Designing a minibinder against a bacterial globin domain-containing protein

The target was a bacterial globin domain-containing protein, or possibly one domain of it: MALNVELLQSSFALVAPRADELADYFYDRLFSDFPAVVPLFDAVEMPEQKKKLLASLKLVVENLRRPDVLESALKDMGLRHVDYGAREEHYPAVGQTLLKSLAHVAGDAWNPELTDAWAEAYSVVADLMLAGAEEVVVA

The starting binder was a 91-residue minibinder: SEEEEEEERQVPELRFLIRRYTRLRRRMAALRRQFRNSAGREEARAFMALLRRLERRMERRMFEFVARRGNPEARRIYLAFMRENARRQRQ

Backbone model:
């Protein structure tokens, strides 16, 4: 199944007015559920990280019909995450937390179809970011 | 040592890559079914092309695990996976 663009865009529109709440909840849950990732954020300005998360989600949702834009942007994003020490085993934790956060903010509007749609979208996002990270030239 | 740490990570890395590849292949199969039933959507073709690039990259990366001469367990896992993958293609 191709990405469900209409479902992803409509559900994001429900969440977008509460984007700050989404970002706050995401990092609270991430650090609580996966404390092993906390040290990756020791030198990070958290308000800036929350802005990056929201910008990344918006970028993905706005470009779901433009795979070339997604590929380029997400590979660049994945490359930058190597500098933070992110490893491929961290991507499932981020994905699970993102789904929890979207469901939390969406409340009663959330259903299993939305979980499936966003899990598929996240899988593509993660694969593209990891491809970007893997394109680093080995010395 | 860095070499010992890298070797210890090879099997978990390969298994994670296999899971990603399998999920990707499943998605591609679903998209092919949708494309066959939908008249010529340009979006579906462009998205399939992206997925094929990811597929080829993952195949190359999995092959590199076979080329690592110092880890016979990773080689065995890869070869077992490729045999199962080929068996599924026949069905």
């Amino acid at each position: 199944m191709a990405l469900n663009v209409e479902l992803l865009q409509s559900s994001f529109a429900l969440v977008a007015p509460r984007a700050d709440e989404l970002a706050d909840y995401f990092y609270d849950r991430l650090f609580s559920d996966f404390p092993a990732v906390v040290p990756l954020f020791d030198a990070v300005e958290m308000p800036e990280q929350k802005k990056k998360l929201l910008a990344s989600l918006k970028l993905v949702v706005e470009n779901l019909r433009r795979p070339d834009v997604l590929e380029s942007a997400l590979k660049d994003m994945g490359l930058r995450h190597v500098d933070y020490g992110a490893r491929e085993e961290h991507y499932p934790a981020v994905g699970q937390t993102l789904l929890k956060s979207l469901a939390h903010v969406a409340g009663d509007a959330w259903n299993p179809e939305l979980t499936d749609a966003w899990a598929e979208a996240y899988s593509v996002v993660a694969d593209l970011m990891l491809a970007g990270a893997e394109e680093v030239v080995v010395a | 040592s860095e070499e010992e740490e890298e070797e210890e990570r090879q099997v978990p890395e390969l298994r994670f890559l296999i899971r990603r590849y399998t999920r990707l292949r499943r998605r591609m199969a679903a998209l092919r079914r949708q494309f066959r039933n939908s008249a010529g959507r340009e979006e579906a073709r462009a998205f399939m092309a992206l997925l094929r690039r990811l597929e080829r990259r993952m195949e190359r990366r999995m092959f590199e695990f076979v080329a690592r001469r110092g880890n016979p367990e990773a080689r065995r896992i890869y070869l077992a996976f490729m045999r199962e993958n080929a068996r599924r293609q026949r069905q």

The site was mostly helical. The target offered nonpolar side chains at L3, P67, V124 and L128, acidic ones at E71, E88, E120, D127, E134 and E135, and a basic loop residue, R65. The binder faced this surface with its first helix, which carried F16, R20, R23 and R27, and its second, which carried E43, F47, L50, L54 and R57.

All structures and binding outcomes described here were predicted by computation, and none came from an experiment. Each variant was made from the best design so far, called the reference, and compared with it.

The first replacement was R57H, in the binder's second helix. The arginine had rested against target A131 and E134, hydrogen bonded to the A131 backbone and formed salt bridges with E134 and E135. The variant came out far ahead in the prediction and became the reference. Histidine kept the contact with A131 and hydrogen bonded to E134, while binder R20 and R61 lost their salt bridges to target E88. A compact polar ring may have fitted here at less cost in flexibility than a long arginine, although the contacts alone did not explain so large a gain.

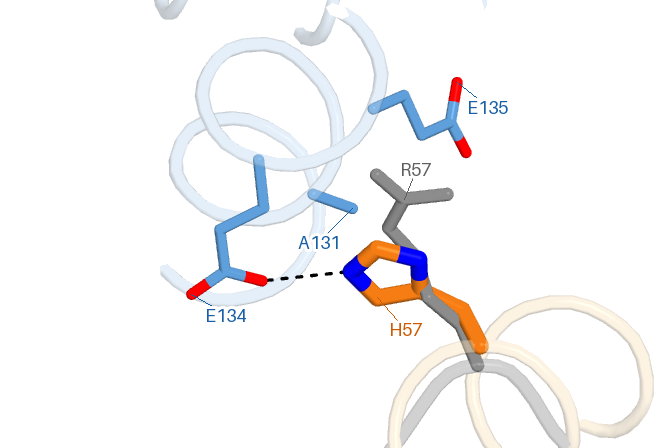
R57H beside target A131, E134 and E135, with the old side chain in gray, the new one in orange and target residues in blue. The close-ups each come from a single predicted structure, whose polar contacts are dashed; the text follows the consensus of the predictions, so the two can differ.

R27A shortened a side chain in the first helix. In the reference, this arginine lay against target E120 and V124, with a salt bridge to E120 and a hydrogen bond to its backbone. Predicted affinity was lower. Alanine only grazed target A2 and E120, which suggested that a methyl group was too short to fill the space between the proteins.

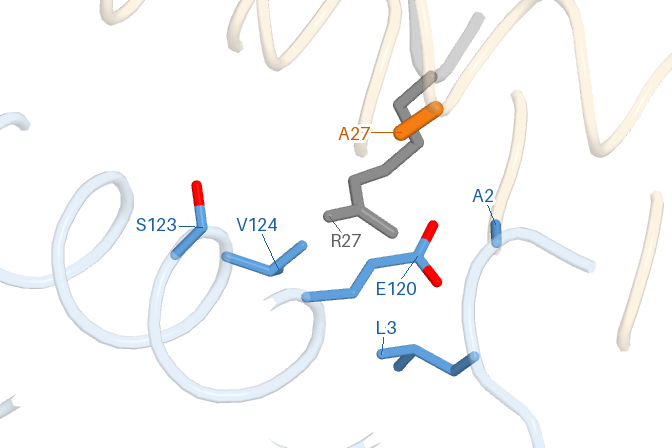
R27A with target A2, L3, E120, S123 and V124.

A29P changed a first-helix alanine that had no consistent contact with the target. This variant fell behind in the prediction. Proline made no lasting contact either, so the cause probably lay within the binder: proline lacks the backbone amide hydrogen that a helix uses for hydrogen bonding, and it may have distorted the helix.

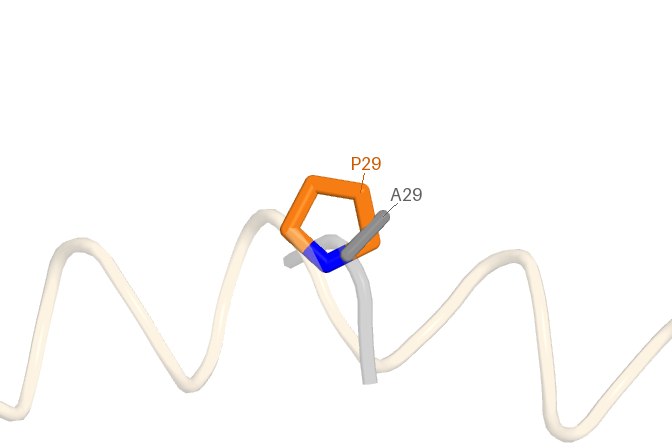
A29P, with no target residue near enough to be drawn.

R27E reversed the charge of the binder arginine that paired with target E120 and touched V124. Predicted affinity was far lower. The binder could no longer be placed on the target with confidence, so the glutamate's contacts were unknown. Repulsion between the new carboxylate and E120 was a plausible cause.

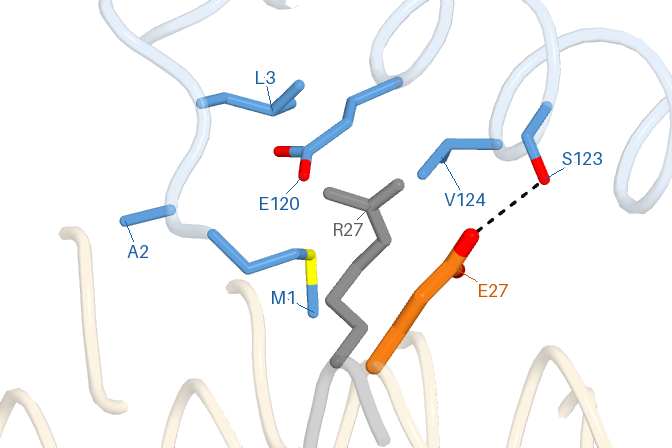
R27E near target M1, A2, L3, E120, S123 and V124.

In the second helix, E43P replaced a glutamate that lay against target R65 and formed a salt bridge with it. The prediction put the variant behind the reference. Proline had no persistent contact with the target. Loss of the charge pair probably mattered, though an effect of proline on the helix could not be separated from it.

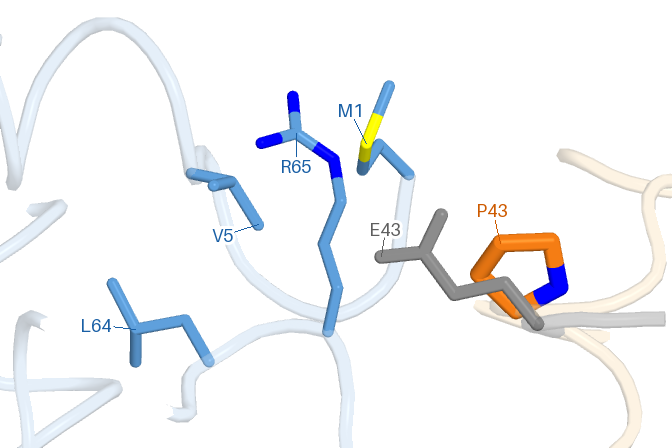
E43P with target M1, V5, L64 and R65.

H57L exchanged the binder histidine, which touched target A131 and hydrogen bonded to E134, for a nonpolar residue of similar size. The result was lower predicted affinity, and histidine stayed. Leucine reached target A131 and E135, but its side chain could not form a hydrogen bond. This suggested that histidine's polar interaction with E134 counted as well as its compactness.

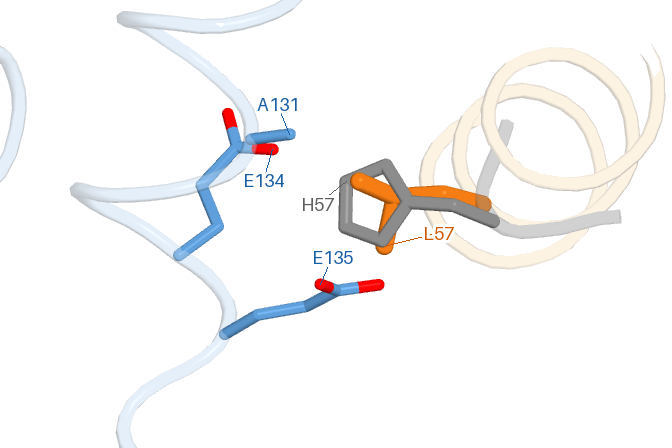
H57L beside target A131, E134 and E135.

R27L put a branched hydrocarbon in place of the binder arginine that contacted target V124 and bonded to E120. It came out ahead in the prediction, and the reference now carried R27L+R57H. Leucine settled against target A2 and E120 with neither the salt bridge nor the hydrogen bond. Taken with the alanine and glutamate variants, this implied that the position benefited from nonpolar bulk and could do without a positive charge. Even an acidic target residue has methylene groups for a leucine to lean on.

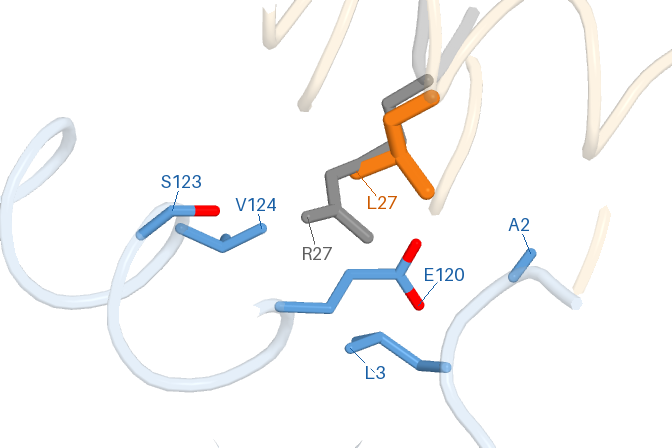
R27L among target A2, L3, E120, S123 and V124.

R23A trimmed a first-helix arginine that rested on target S123. Predicted affinity dropped below that of the reference. Alanine did not keep hold of any target residue, so the long side chain seemed to have supplied useful contact across the gap.

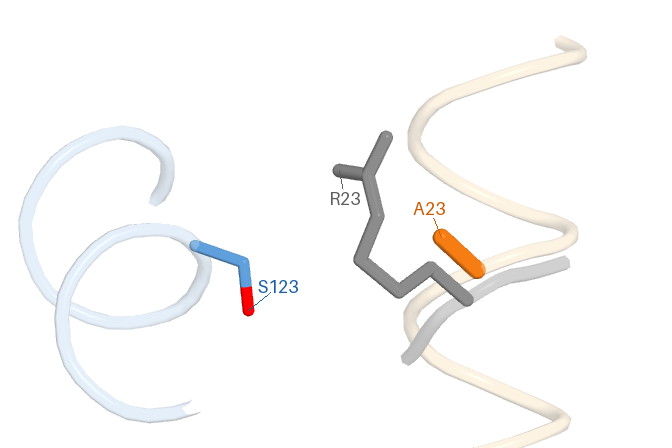
R23A opposite target S123.

R20N altered the binder about a helical turn away, where the arginine formed salt bridges with target D127 and E134 and lay across L130. The variant came out far behind in the prediction. No reliable bound arrangement emerged. Asparagine is polar but short and neutral, and it probably could replace neither the charge pairing nor the contact with L130.

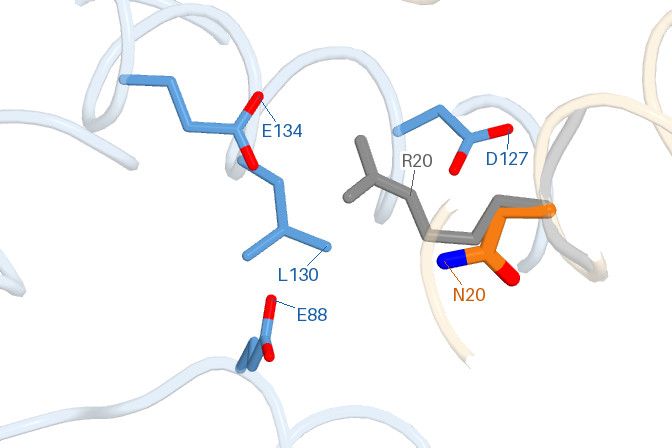
R20N laid onto the reference pose, with target E88, D127, L130 and E134.

F47K replaced a second-helix phenylalanine that sat among target L3, P67 and V124. Predicted affinity was much lower, and the position of the binder became uncertain. The likely reason was that lysine removed a broad aromatic surface and brought a charge to a nonpolar patch, where little could compensate for its loss of surrounding water.

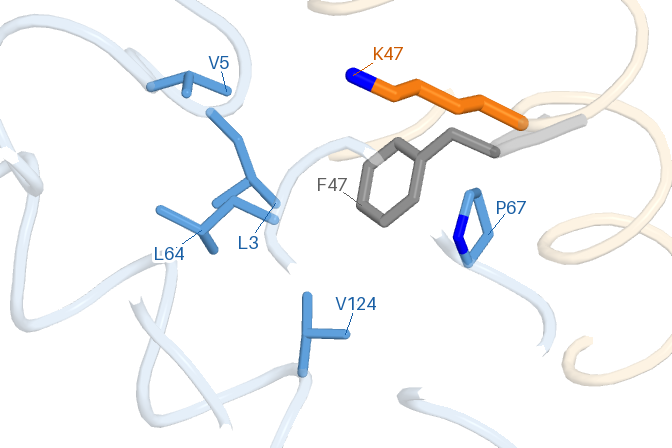
F47K overlaid on the reference pose, with target L3, V5, L64, P67 and V124.

R20H placed histidine where the binder arginine paired with target D127 and E134 and touched L130. In the prediction it finished far behind the reference. The modelled complex was too uncertain for contacts to be read. Histidine is shorter than arginine and mostly uncharged at neutral pH, so this result and the asparagine one both pointed to a need for reach and positive charge. A replacement that had suited binder position 57 did not transfer to another arginine near the same acidic surface.

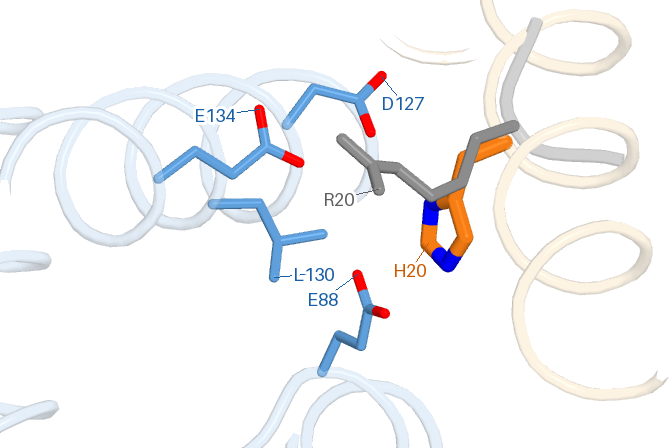
R20H with target E88, D127, L130 and E134.

F47W enlarged the binder's aromatic side chain against target L3, P67 and V124. Predicted affinity was higher, making R27L+F47W+R57H the reference. Tryptophan retained those contacts, extended to target L64 and L70, and hydrogen bonded to the L64 backbone. Binder L31 also gained contact with target L3. The indole probably covered the nonpolar patch more fully, while its ring NH supplied a donor that phenylalanine lacks, without introducing a charge.

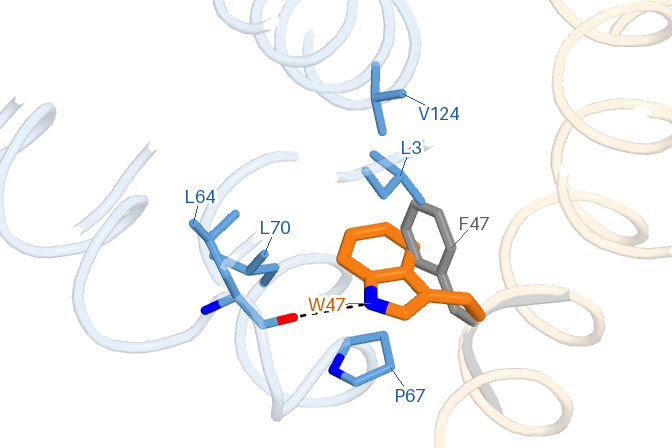
F47W among target L3, L64, P67, L70 and V124.

F35A removed an aromatic ring from the first helix at a position with no regular target partner. Predicted affinity was essentially unchanged, and the replacement was not carried forward. Alanine likewise stayed out of the interface, so the ring appeared to contribute little to the modelled binding.

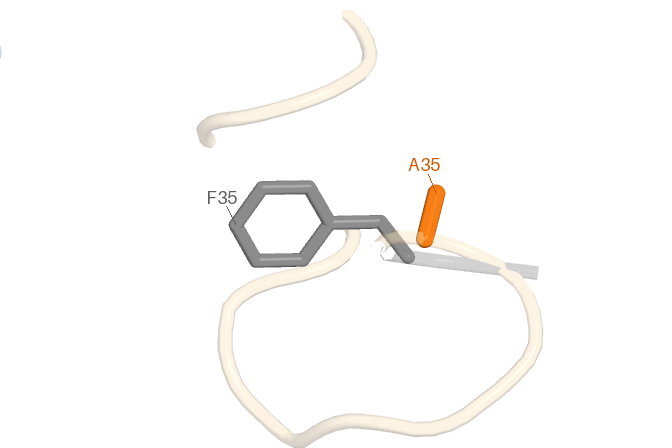
F35A, with no target residue within drawing range.

L50Y introduced an aromatic ring in the second helix, where leucine touched target P67, E71 and L128. This variant landed far behind in the prediction. Tyrosine contacted target P67, D68 and E71 but not L128, which binder W47 now touched. Binder E43 also gained contact with target V5 and stopped lying against R65. The ring may have been too large for the space, shifting the neighbouring side chains.

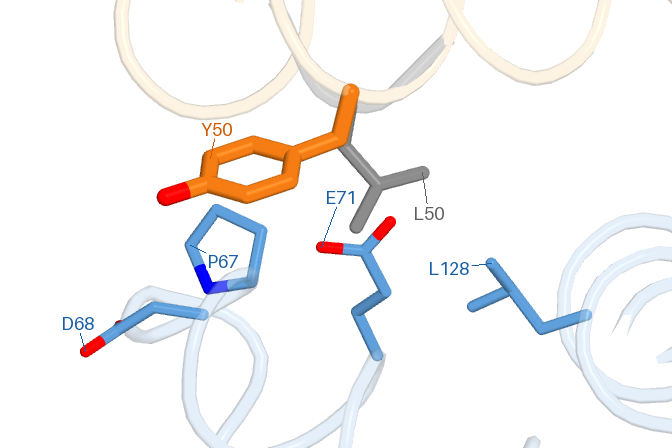
L50Y with target P67, D68, E71 and L128.

L50V shortened the same binder leucine, set against target P67, E71 and L128. The variant came out about level in the prediction, so leucine remained. Valine kept the same partners, although binder R23 lost a salt bridge that it made with target D127 in the reference. The position seemed to accept a smaller aliphatic residue much more readily than a large ring.

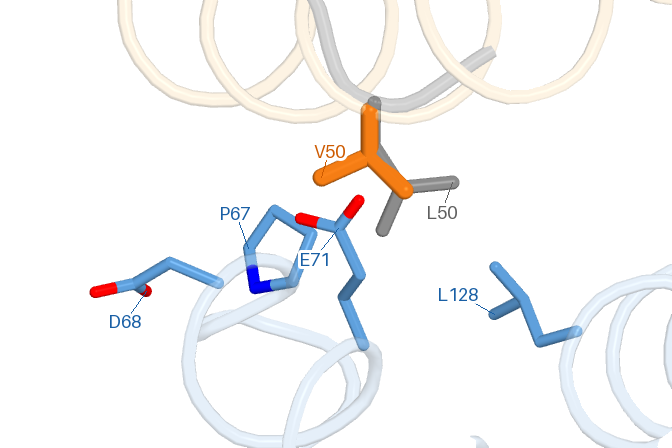
L50V beside target P67, D68, E71 and L128.

E43L made a nonpolar residue of the binder glutamate that leaned on target R65 and paired with its charge. Predicted affinity was far lower, with no dependable placement of the binder. Leucine is comfortable in helices, so the loss of the charge pair, shared with the proline variant, was the likeliest cause. The contacts did not show why leucine fared worse than proline had against an earlier reference.

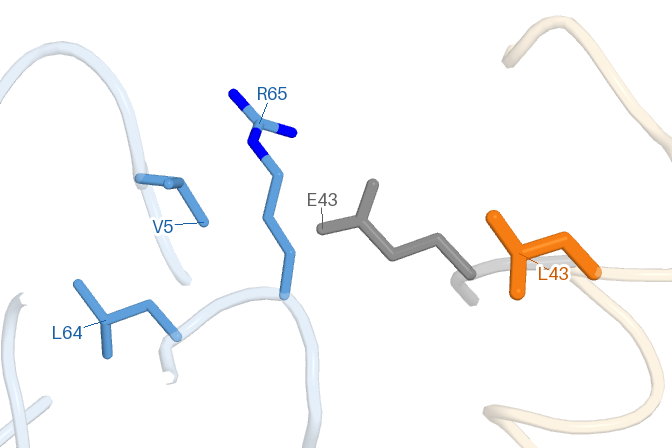
E43L superimposed on the reference pose, with target V5, L64 and R65.

L51I moved the branch point of a second-helix side chain that had no sustained target contact. The prediction placed it roughly even with the reference, and it was not kept. Isoleucine reached target V124, but binder R23 lost its contact with target S123 and its salt bridge to D127, and binder L31 parted from target L3. The gain and the losses may have cancelled.

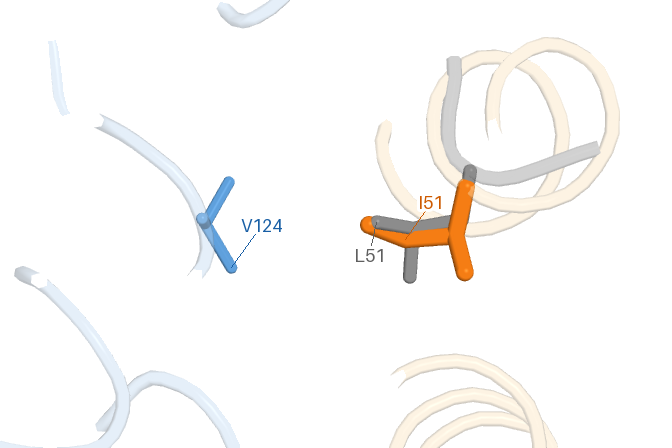
L51I next to target V124.

The best design overall was R27L+F47W+R57H, which came out far ahead of the start in the prediction and had a confidently modelled interface. Its sequence was: SEEEEEEERQVPELRFLIRRYTRLRRLMAALRRQFRNSAGREEARAWMALLRRLERHMERRMFEFVARRGNPEARRIYLAFMRENARRQRQ

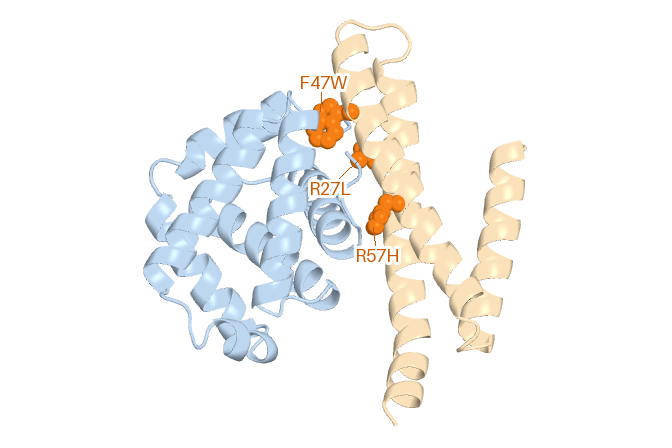
The whole final complex, with the target in pale blue, the binder in pale orange and the side chains changed by R27L+F47W+R57H as orange spheres.

Against this target, the predictions favored nonpolar side chains sized to their places. Binder position 47 did best with tryptophan, which covered target L3, L64, P67, L70 and V124 and bonded to the L64 backbone. Position 27 preferred leucine, finally seated against target L3 and E120, and position 50 took leucine or valine against target P67, E71 and L128.

Among the binder's polar positions, the predictions favored histidine at 57 beside target A131 and E134, arginine at 20 for target D127 and E134, arginine at 23 to reach target S123, and glutamate at 43 for target R65. Binder F16, Q34, R53, L54, M58 and R61 also made contacts in the final model, but their preferences were not tested.

The changes to avoid, according to the predictions, were shorter neutral residues at binder positions 20 and 23, alanine or an acid at 27, loss of the acid at 43, lysine at 47, a bulky ring at 50, leucine at 57, and proline at the helical positions 29 and 43.